# Fitting a nanobody to a DUF3703 protein

The surface this nanobody covers is a patchwork of helices and loops, with exposed hydrophobic side chains, accessible backbone and scattered charges. It belongs to a DUF3703 domain-containing protein from Alphaproteobacteria.

Target sequence: MGREIISAALAQEYRLHAEALQAGDIPSAWNHLERAHILAQAWLVPHIVSHGKMLAFAVAQRDWREAAGQILRLVLAPLGNLTGRLPFGNTGRSIVNAFAPMDIPPDLAVILTRGDE

Starting nanobody: QVQLVESGGALVQPGGSLRLSCAASGRTFSRLAMRWYRQAPGKEREWVAYIFPGNGQTLYEDSVKGRFTISRDDARNTVYLQMNSLKPEDTAVYYCAAGERGIFPPRKYWGQGTQVTVSS

Computed backbone of the complex, before any changes:
């Protein structure tokens, strides 16, 4: 039940990412990937997919610092899921400490509480 | 492997205040999202408040916003629910709950509950 709510929200964020990219709105395109990471963190496969999408986008933008950071996070993500070290609200971006909890956007916080049910 | 024990339930008059405590045992308290639920007689259990680990961000059910405050003390492995301006409608058994995140299946832990009665 809670996984279905998270999966629907996740799909919407990826759809909005694609729409922002089509519009050339790079900041919004990143914002939706960041939101997707916050939603996906608790589940191993969605968590890995989220970092994969960030890596692909970073490569497309020729942002090699971000790309290198995403490669590191792809290695770390399975360990985070196995150990439960998954900082709430973390955007998943390279510039952010991989272990730092961050404020969760209010609409995502509501979705996350429902996914915990 | 988390055990939760609620305490602090009592009989109070309308308009009164009460503080509930939930002591957690286990090594992972600082990574747990902690929450309070309540179940009034003849009603289904309902969510009351939620506190995220780390930055301590909180969420509240609309009927308790401004009156109830959830907080956590990671050093004492304890979560609190401060209840002010209590109403007869707040009469319920209050449950502490914890959720672990990680690889599935997700683990949820429940306390046994503490009775709060608001009556003149």
């Amino acid at each position: 039940m809670g996984r279905e709510i998270i999966s629907a929200a996740l799909a919407q964020e990826y759809r909005l990412h694609a729409e922002a990219l089509q519009a050339g709105d790079i900041p919004s395109a990143w914002n939706h990937l960041e939101r997707a990471h916050i939603l996906a963190q608790a589940w191993l496969v969605p968590h890995i997919v989220s970092h994969g999408k960030m890596l692909a986008f970073a490569v497309a933008q020729r942002d090699w610092r971000e790309a290198a950071g995403q490669i590191l996070r792809l290695v770390l993500a399975p360990l985070g899921n196995l150990t439960g070290r998954l900082p709430f609200g973390n955007t998943g971006r390279s510039i952010v400490n991989a272990f730092a909890p961050m404020d969760i956007p209010p609409d995502l916080a509501v979705i996350l509480t429902r996914g915990d049910e | 492997q988390v055990q939760l024990v609620e305490s602090g339930g009592a009989l109070v008059q309308p308009g009164g205040s009460l503080r509930l405590s939930c002591a957690a045992s286990g090594r992972t308290f600082s990574r747990l999202a902690m929450r309070w639920y309540r179940q009034a007689p003849g009603k289904e259990r309902e969510w009351v408040a939620y506190i995220f680990p780390g930055n301590g961000q909180t969420l509240y059910e609309d009927s308790v916003k401004g009156r109830f405050t959830i907080s956590r003390d990671d050093a004492r492995n304890t979560v609190y629910l401060q209840m002010n301006s209590l109403k007869p409608e707040d009469t319920a058994v209050y449950y502490c709950a914890a959720g672990e995140r990680g690889i599935f299946p997700p683990r949820k832990y429940w306390g046994q509950g503490t009775q709060v009665t608001v009556s003149s």

Every structure and every shift in binding here comes from computation, not from experiment. Each design adds mutations to the template, meaning the best design so far. Residues are numbered sequentially along each chain, without an antibody numbering scheme.

## The patch around target F88 and its neighbors

In the binder's CDR2 loop, F52 rests against target F88, I104, A109, L112 and T113, while G54 grazes target P101. If I introduce F52->W and G54->M, does predicted binding go down?

Yes, it drops, and the starting design remains the template. The variant has no reliable bound structure. Both mutations add bulk, so crowding in an already filled patch is a plausible cause.

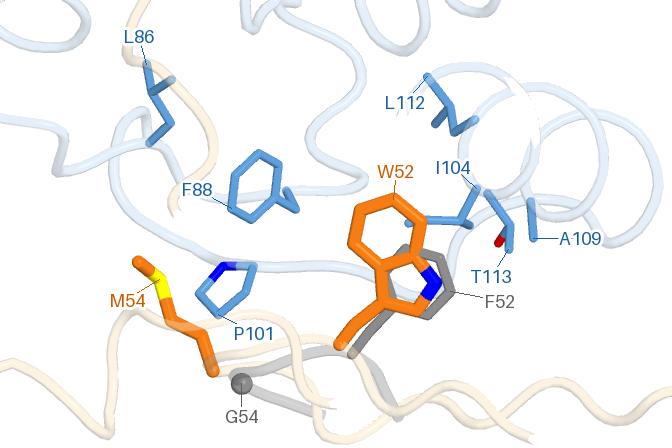
F52->W and G54->M near target F88, P101, I104 and L112, with old side chains in gray, new ones in orange and target residues in blue. In every panel, a dashed line is a polar contact in that particular model; only those that persist from model to model count as bonds in the text.

Binder R31, in CDR1, hydrogen-bonds to the backbone of target T83 but lies against another positive charge, target R85. Binder I103, in CDR3, touches target L82. Do R31->N and I103->F strengthen the binder's hold?

No, predicted binding stays roughly where it was, and the template stands. N31 only brushes target G84 and F88, while F103 meets target L44, N81 and L82 and forms a backbone hydrogen bond with N81. Gains in one loop may offset losses in the other.

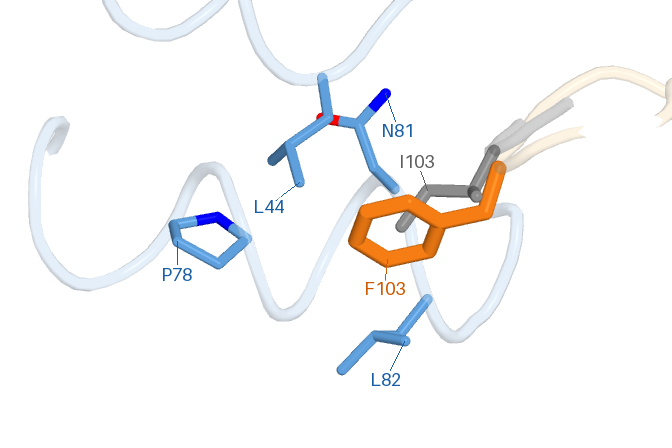
I103->F beside target L44, P78, N81 and L82.

Besides R31 at target T83 and R85, the binder's polar contacts include R35, salt-bridged to target D116, and N55, hydrogen-bonded to target D103 and the M102 backbone. Might a design with R31->K, R35->N and N55->H be expected to bind more poorly?

Yes, poorer binding is expected. No dependable pose emerges, but the short, neutral asparagine cannot replace a salt bridge, which may account for part of the loss.

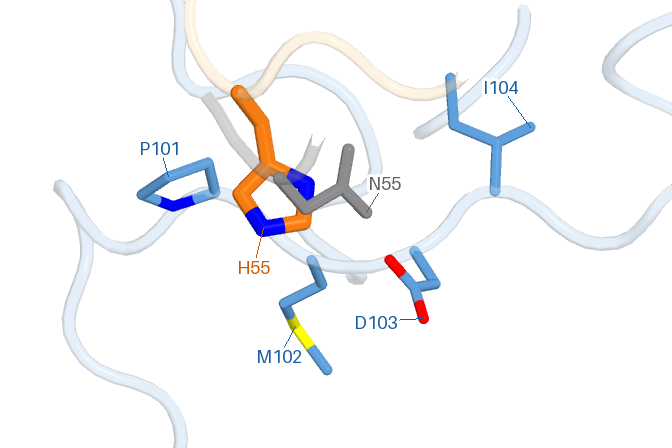
N55->H alongside target P101, M102, D103 and I104.

Binder P53 leans on target F88, and binder G102 lightly touches target A42, N81 and L86. If I make P53->W and G102->V, does binding fall?

Yes, it falls in the prediction, and the binder's placement becomes uncertain. Proline restricts the backbone and glycine permits unusual turns, so replacing them could distort the loops as well as crowd the target.

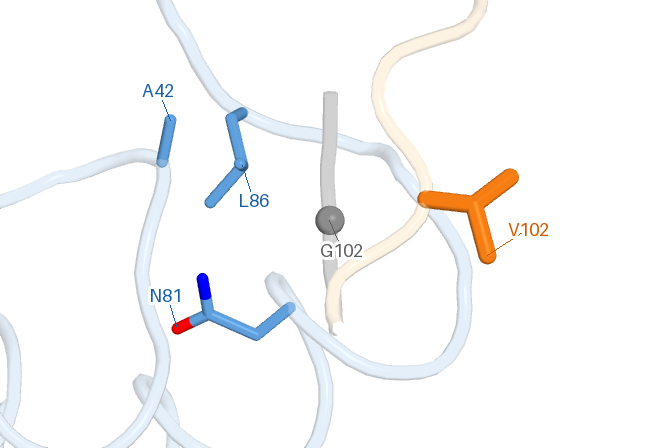
G102->V among target A42, N81 and L86.

Target F88 is shared between binder F52 and binder R101, which also touches target A42. Do F52->L and R101->E tighten the grip?

No, computed binding gets weaker, with no trustworthy pose to inspect. Leucine may cover the hydrophobic patch less fully than a ring does, and glutamate may put a negative charge where nothing compensates for it.

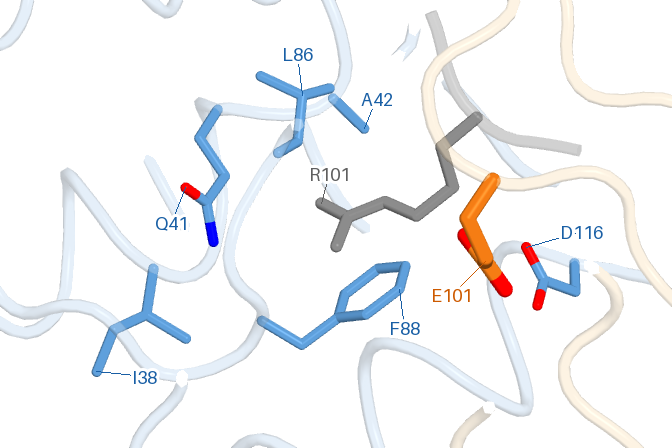
R101->E with target A42, L86, F88 and D116.

Back at the sides of this patch, binder R31 meets target T83 and R85, and binder I103 meets target L82. Should R31->Y with I103->Y be expected to bind less well?

No, predicted binding is similar, and neither mutation is kept. Y31 skims target R85 and F88, and Y103 just reaches target N81. That such light contacts suffice suggests that neither original side chain is essential.

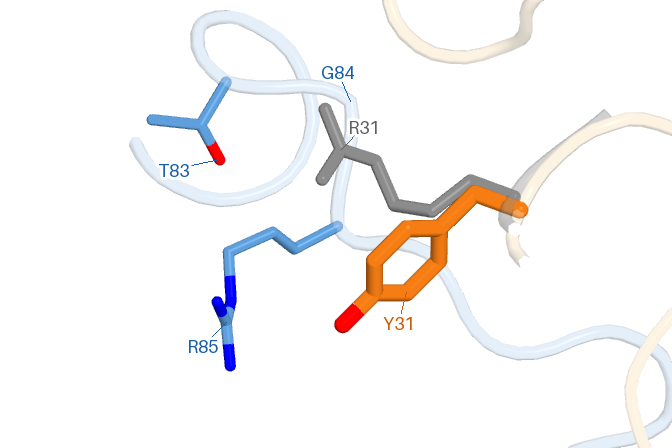
R31->Y next to target T83, G84 and R85.

Binder R31 sits by target R85, and binder G54 makes only glancing contact with target P101. If I combine R31->K with G54->R, does binding go down?

Yes, it is predicted to drop, and no convincing complex forms. Both designs that replace G54 fare worse, hinting at limited room there. Both designs containing K31 also fare worse, however, so the blame cannot be assigned.

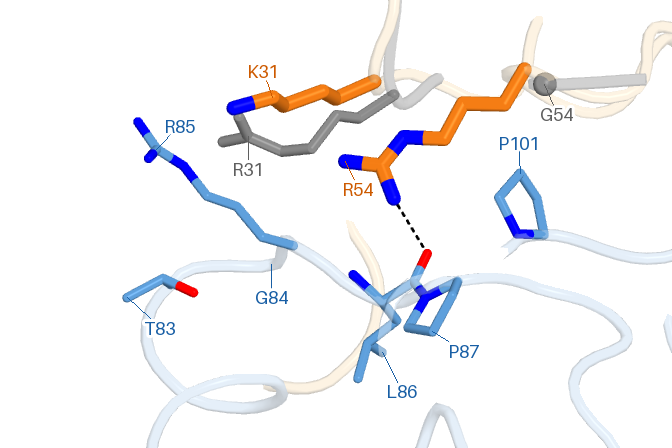
R31->K and G54->R near target T83, R85, P87 and P101.

## The loop at target A42 and the polar rim

Binder R101 lies across target A42 and F88, while binder P105 has no steady contact with the target. Do R101->P and P105->G strengthen the hold?

Yes, predicted binding is far stronger, and this design becomes the template. Binder P101 nestles against target A42, G84, L86 and F88, and G105 brushes target A42 and W43. New backbone hydrogen bonds join binder G102 to target A42 and binder I103 to target L44, and binder A33 reaches target F88. CDR2 gives up a contact with target A109 and a hydrogen bond to target M102.

A compact, uncharged ring probably suits this hydrophobic spot, and moving the loop's stiff point may help its backbone pair with the target's. The two mutations share the credit.

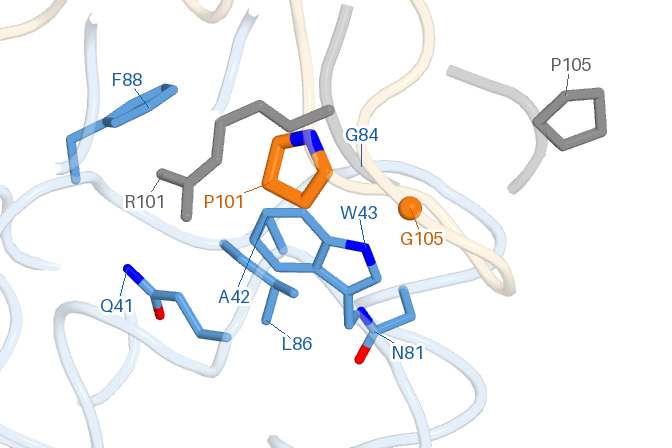
R101->P and P105->G with target A42, W43, G84, L86 and F88.

In this template, binder R31 still presses against the like charge of target R85, and binder N55 hydrogen-bonds to target D103. Might R31->F with N55->T bind more poorly?

No, it is expected to bind better, and both mutations join the template. F31 lies against target R85, and T55 against target M102 and D103. An aromatic ring can contact arginine without charge repulsion, which may help. The earlier N31 and Y31 also remove the charge but lack that close contact. The threonine could equally be contributing.

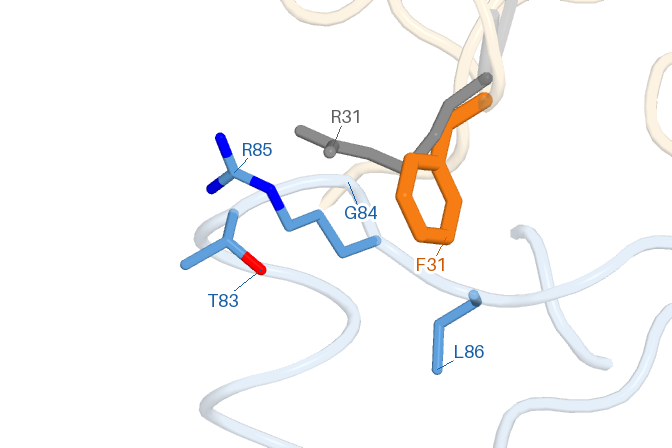
R31->F beside target T83, G84, R85 and L86.

Several CDR3 residues now make only faint contact: binder G99 with target F88, F104 with target W43, and G105 with target A42 and W43. If I introduce G99->S, F104->G and G105->N, does predicted binding go down?

No, it goes up, and all three are carried forward. S99 hydrogen-bonds to target D116 and N105 to target R3, while G104 grazes target A42 and W43. Binder K108 also gains a salt bridge to target D116.

These polar links seem to outweigh the losses: binder A33 and W47 come away from target F88 and T113, and binder G102 loses its backbone bond to target A42.

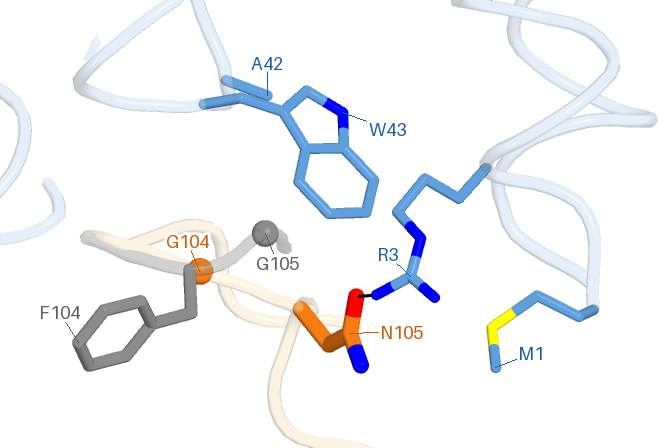
G105->N and F104->G near target M1, R3, A42 and W43.

Binder N105 has its hydrogen bond to target R3, whereas binder R27 makes no lasting contact. Do R27->E and N105->I improve the hold?

No, modelled binding weakens, so the template stays. I105 only brushes target R3 and W43, and E27 remains out of contact. Binder W47 regains target T113, and binder G102 its bond to target A42. The likeliest cost is that isoleucine's side chain cannot accept a hydrogen bond from arginine, though the charge reversal at binder position 27 could act from a distance.

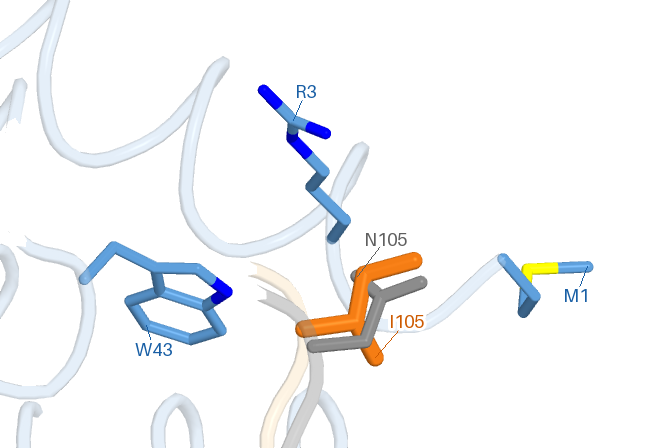
N105->I with target M1, R3 and W43.

## The stretch from target P101 to E117

In the current template, binder T55 touches target P101 and M102 and hydrogen-bonds to target D103. Binder L59 rests on the target helix at A109 and V110. Might T55->Y with L59->F be expected to bind worse?

Yes, far poorer binding is expected. Y55 touches target M102 and D103 without the hydrogen bond, and F59 keeps only target A109. Farther off, binder P101 loses target F88 and binder K108 loses its salt bridge, suggesting that the larger rings shift how the whole binder sits.

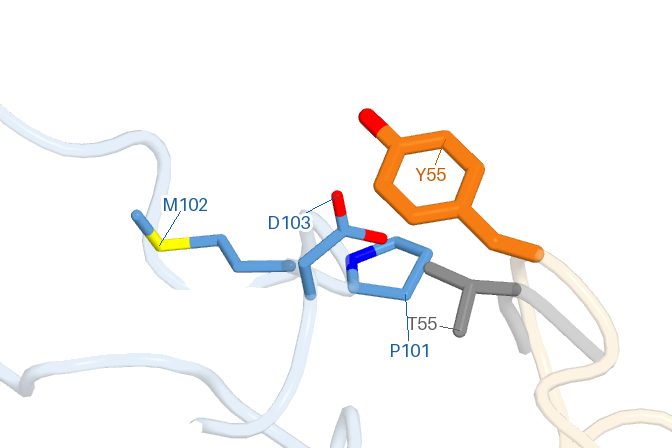
T55->Y against target P101, M102 and D103.

Binder Q57 lies along target I104 and hydrogen-bonds to its backbone. Binder K108 holds target D116 through both a backbone hydrogen bond and a salt bridge. Do Q57->N and K108->Y strengthen binding?

No, it is predicted to be much weaker, and the pose is unresolved. Asparagine is one carbon shorter than glutamine and may fall short of the backbone, while tyrosine lacks the positive charge that pairs with aspartate.

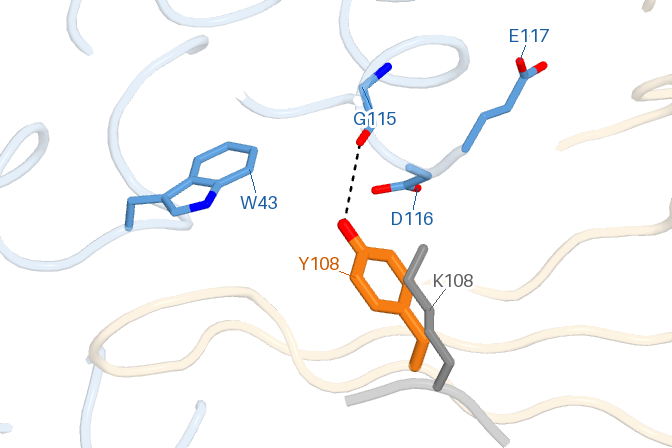
K108->Y near target W43, G115, D116 and E117.

## Around target N81 to F88

Two binder rings cover this area: F31 on target R85, and F52 on target F88, I104, A109 and L112. If I introduce F31->D and F52->E, does binding drop?

Yes, predicted binding drops sharply, leaving no credible pose. Aspartate might seem a natural partner for target R85, but any benefit is probably overwhelmed by the cost of burying glutamate among hydrophobic side chains.

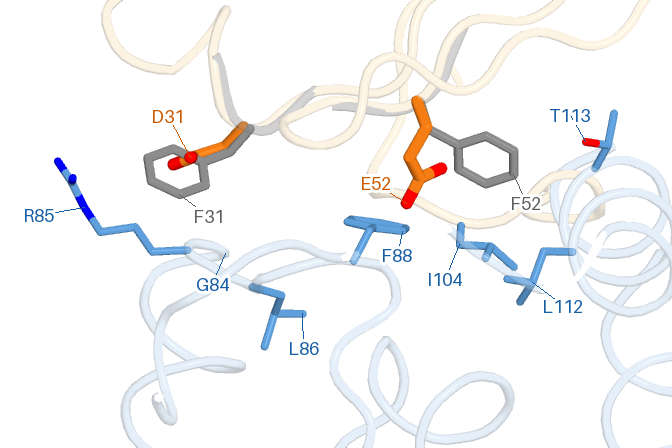
F52->E and F31->D laid onto the template's pose, with target R85, F88, I104 and L112.

The backbone of binder G102 hydrogen-bonds to target N81, and binder N105 bonds to target R3. Do G102->L and N105->F give a firmer hold?

No, computed binding is far weaker. L102 reaches target L86 and F88, but F105 scarcely meets target R3. Binder P101 loses target A42 and L86, and binder F52 loses target L112. New contacts from binder Q57 to target D103 and binder K108 to target E117 do not compensate. Leucine may be displacing the neighboring proline, while both original hydrogen bonds disappear.

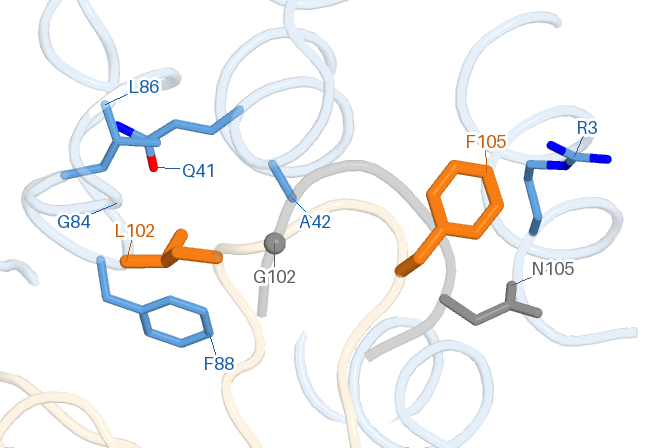
G102->L and N105->F near target R3, A42, L86 and F88, with the template laid onto the new pose.

Binder S99 hydrogen-bonds to target D116. Binder I103 touches target L44 and L82 and pairs its backbone with that of L44. Might S99->G with I103->L bind more poorly?

Yes, much poorer binding is expected. G99 makes no steady contact, and L103 keeps both target leucines but loses the backbone bond. Binder G102 also loses its bond to target N81, although binder Q57 and P106 pick up target D103 and A42. The missing hydrogen bonds are the likely cause, but the effects of the two mutations cannot be separated.

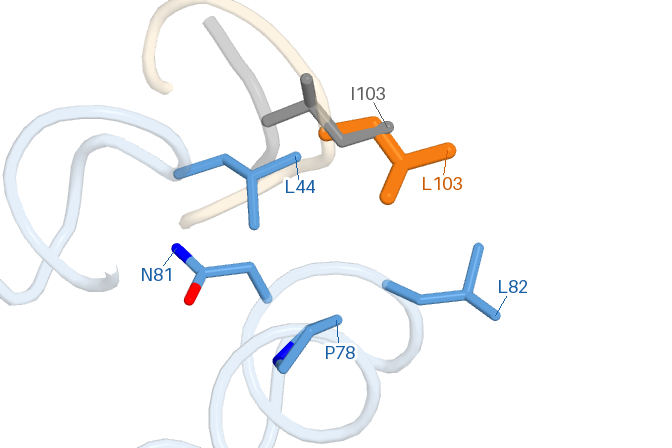
I103->L beside target L44, P78, N81 and L82.

## The interface as a whole

The best design carries R31->F, N55->T, G99->S, R101->P, F104->G and P105->N, the last by way of glycine. It is predicted to bind far better than the starting nanobody, and its interface is modelled with confidence.

Final nanobody: QVQLVESGGALVQPGGSLRLSCAASGRTFSFLAMRWYRQAPGKEREWVAYIFPGTGQTLYEDSVKGRFTISRDDARNTVYLQMNSLKPEDTAVYYCAASEPGIGNPRKYWGQGTQVTVSS

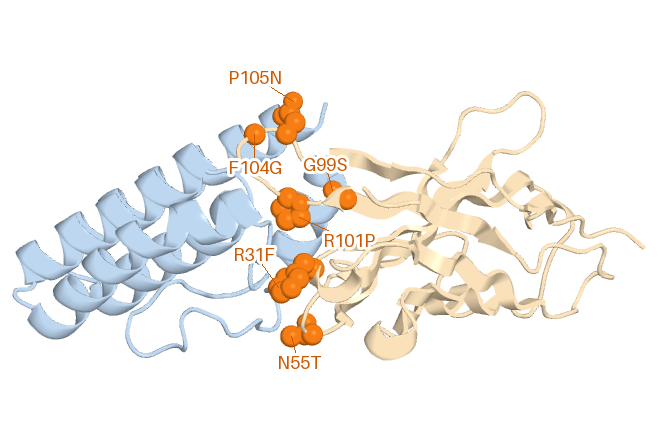
The whole final complex, with the target in pale blue, the binder in pale orange and side chains that differ from the start as orange spheres.

The predictions favor snug, nonpolar cover for target F88 and its neighbors, supplied by binder F52, P53 and P101. Beside that core, they favor a CDR3 whose backbone can hydrogen-bond to target N81 and L44 through binder G102 and I103. Binder L59 and P106 add hydrophobic contact on the target helix and target W43. Binder position 31 is more tolerant, with phenylalanine against target R85 in the best design.

Around the rim, they favor polar side chains of the right reach: binder T55 for target D103, Q57 for the target I104 backbone, and N105 for target R3. Target D116 is a hub, engaged by binder R35, Y50, S99 and the positively charged K108.

Designs are predicted to fare worse when they replace binder F52, add bulk at binder positions 53 to 55, 59 or 102, or give up those polar links. Since the mutations always come in groups, these preferences are firmer as a pattern than for any single residue.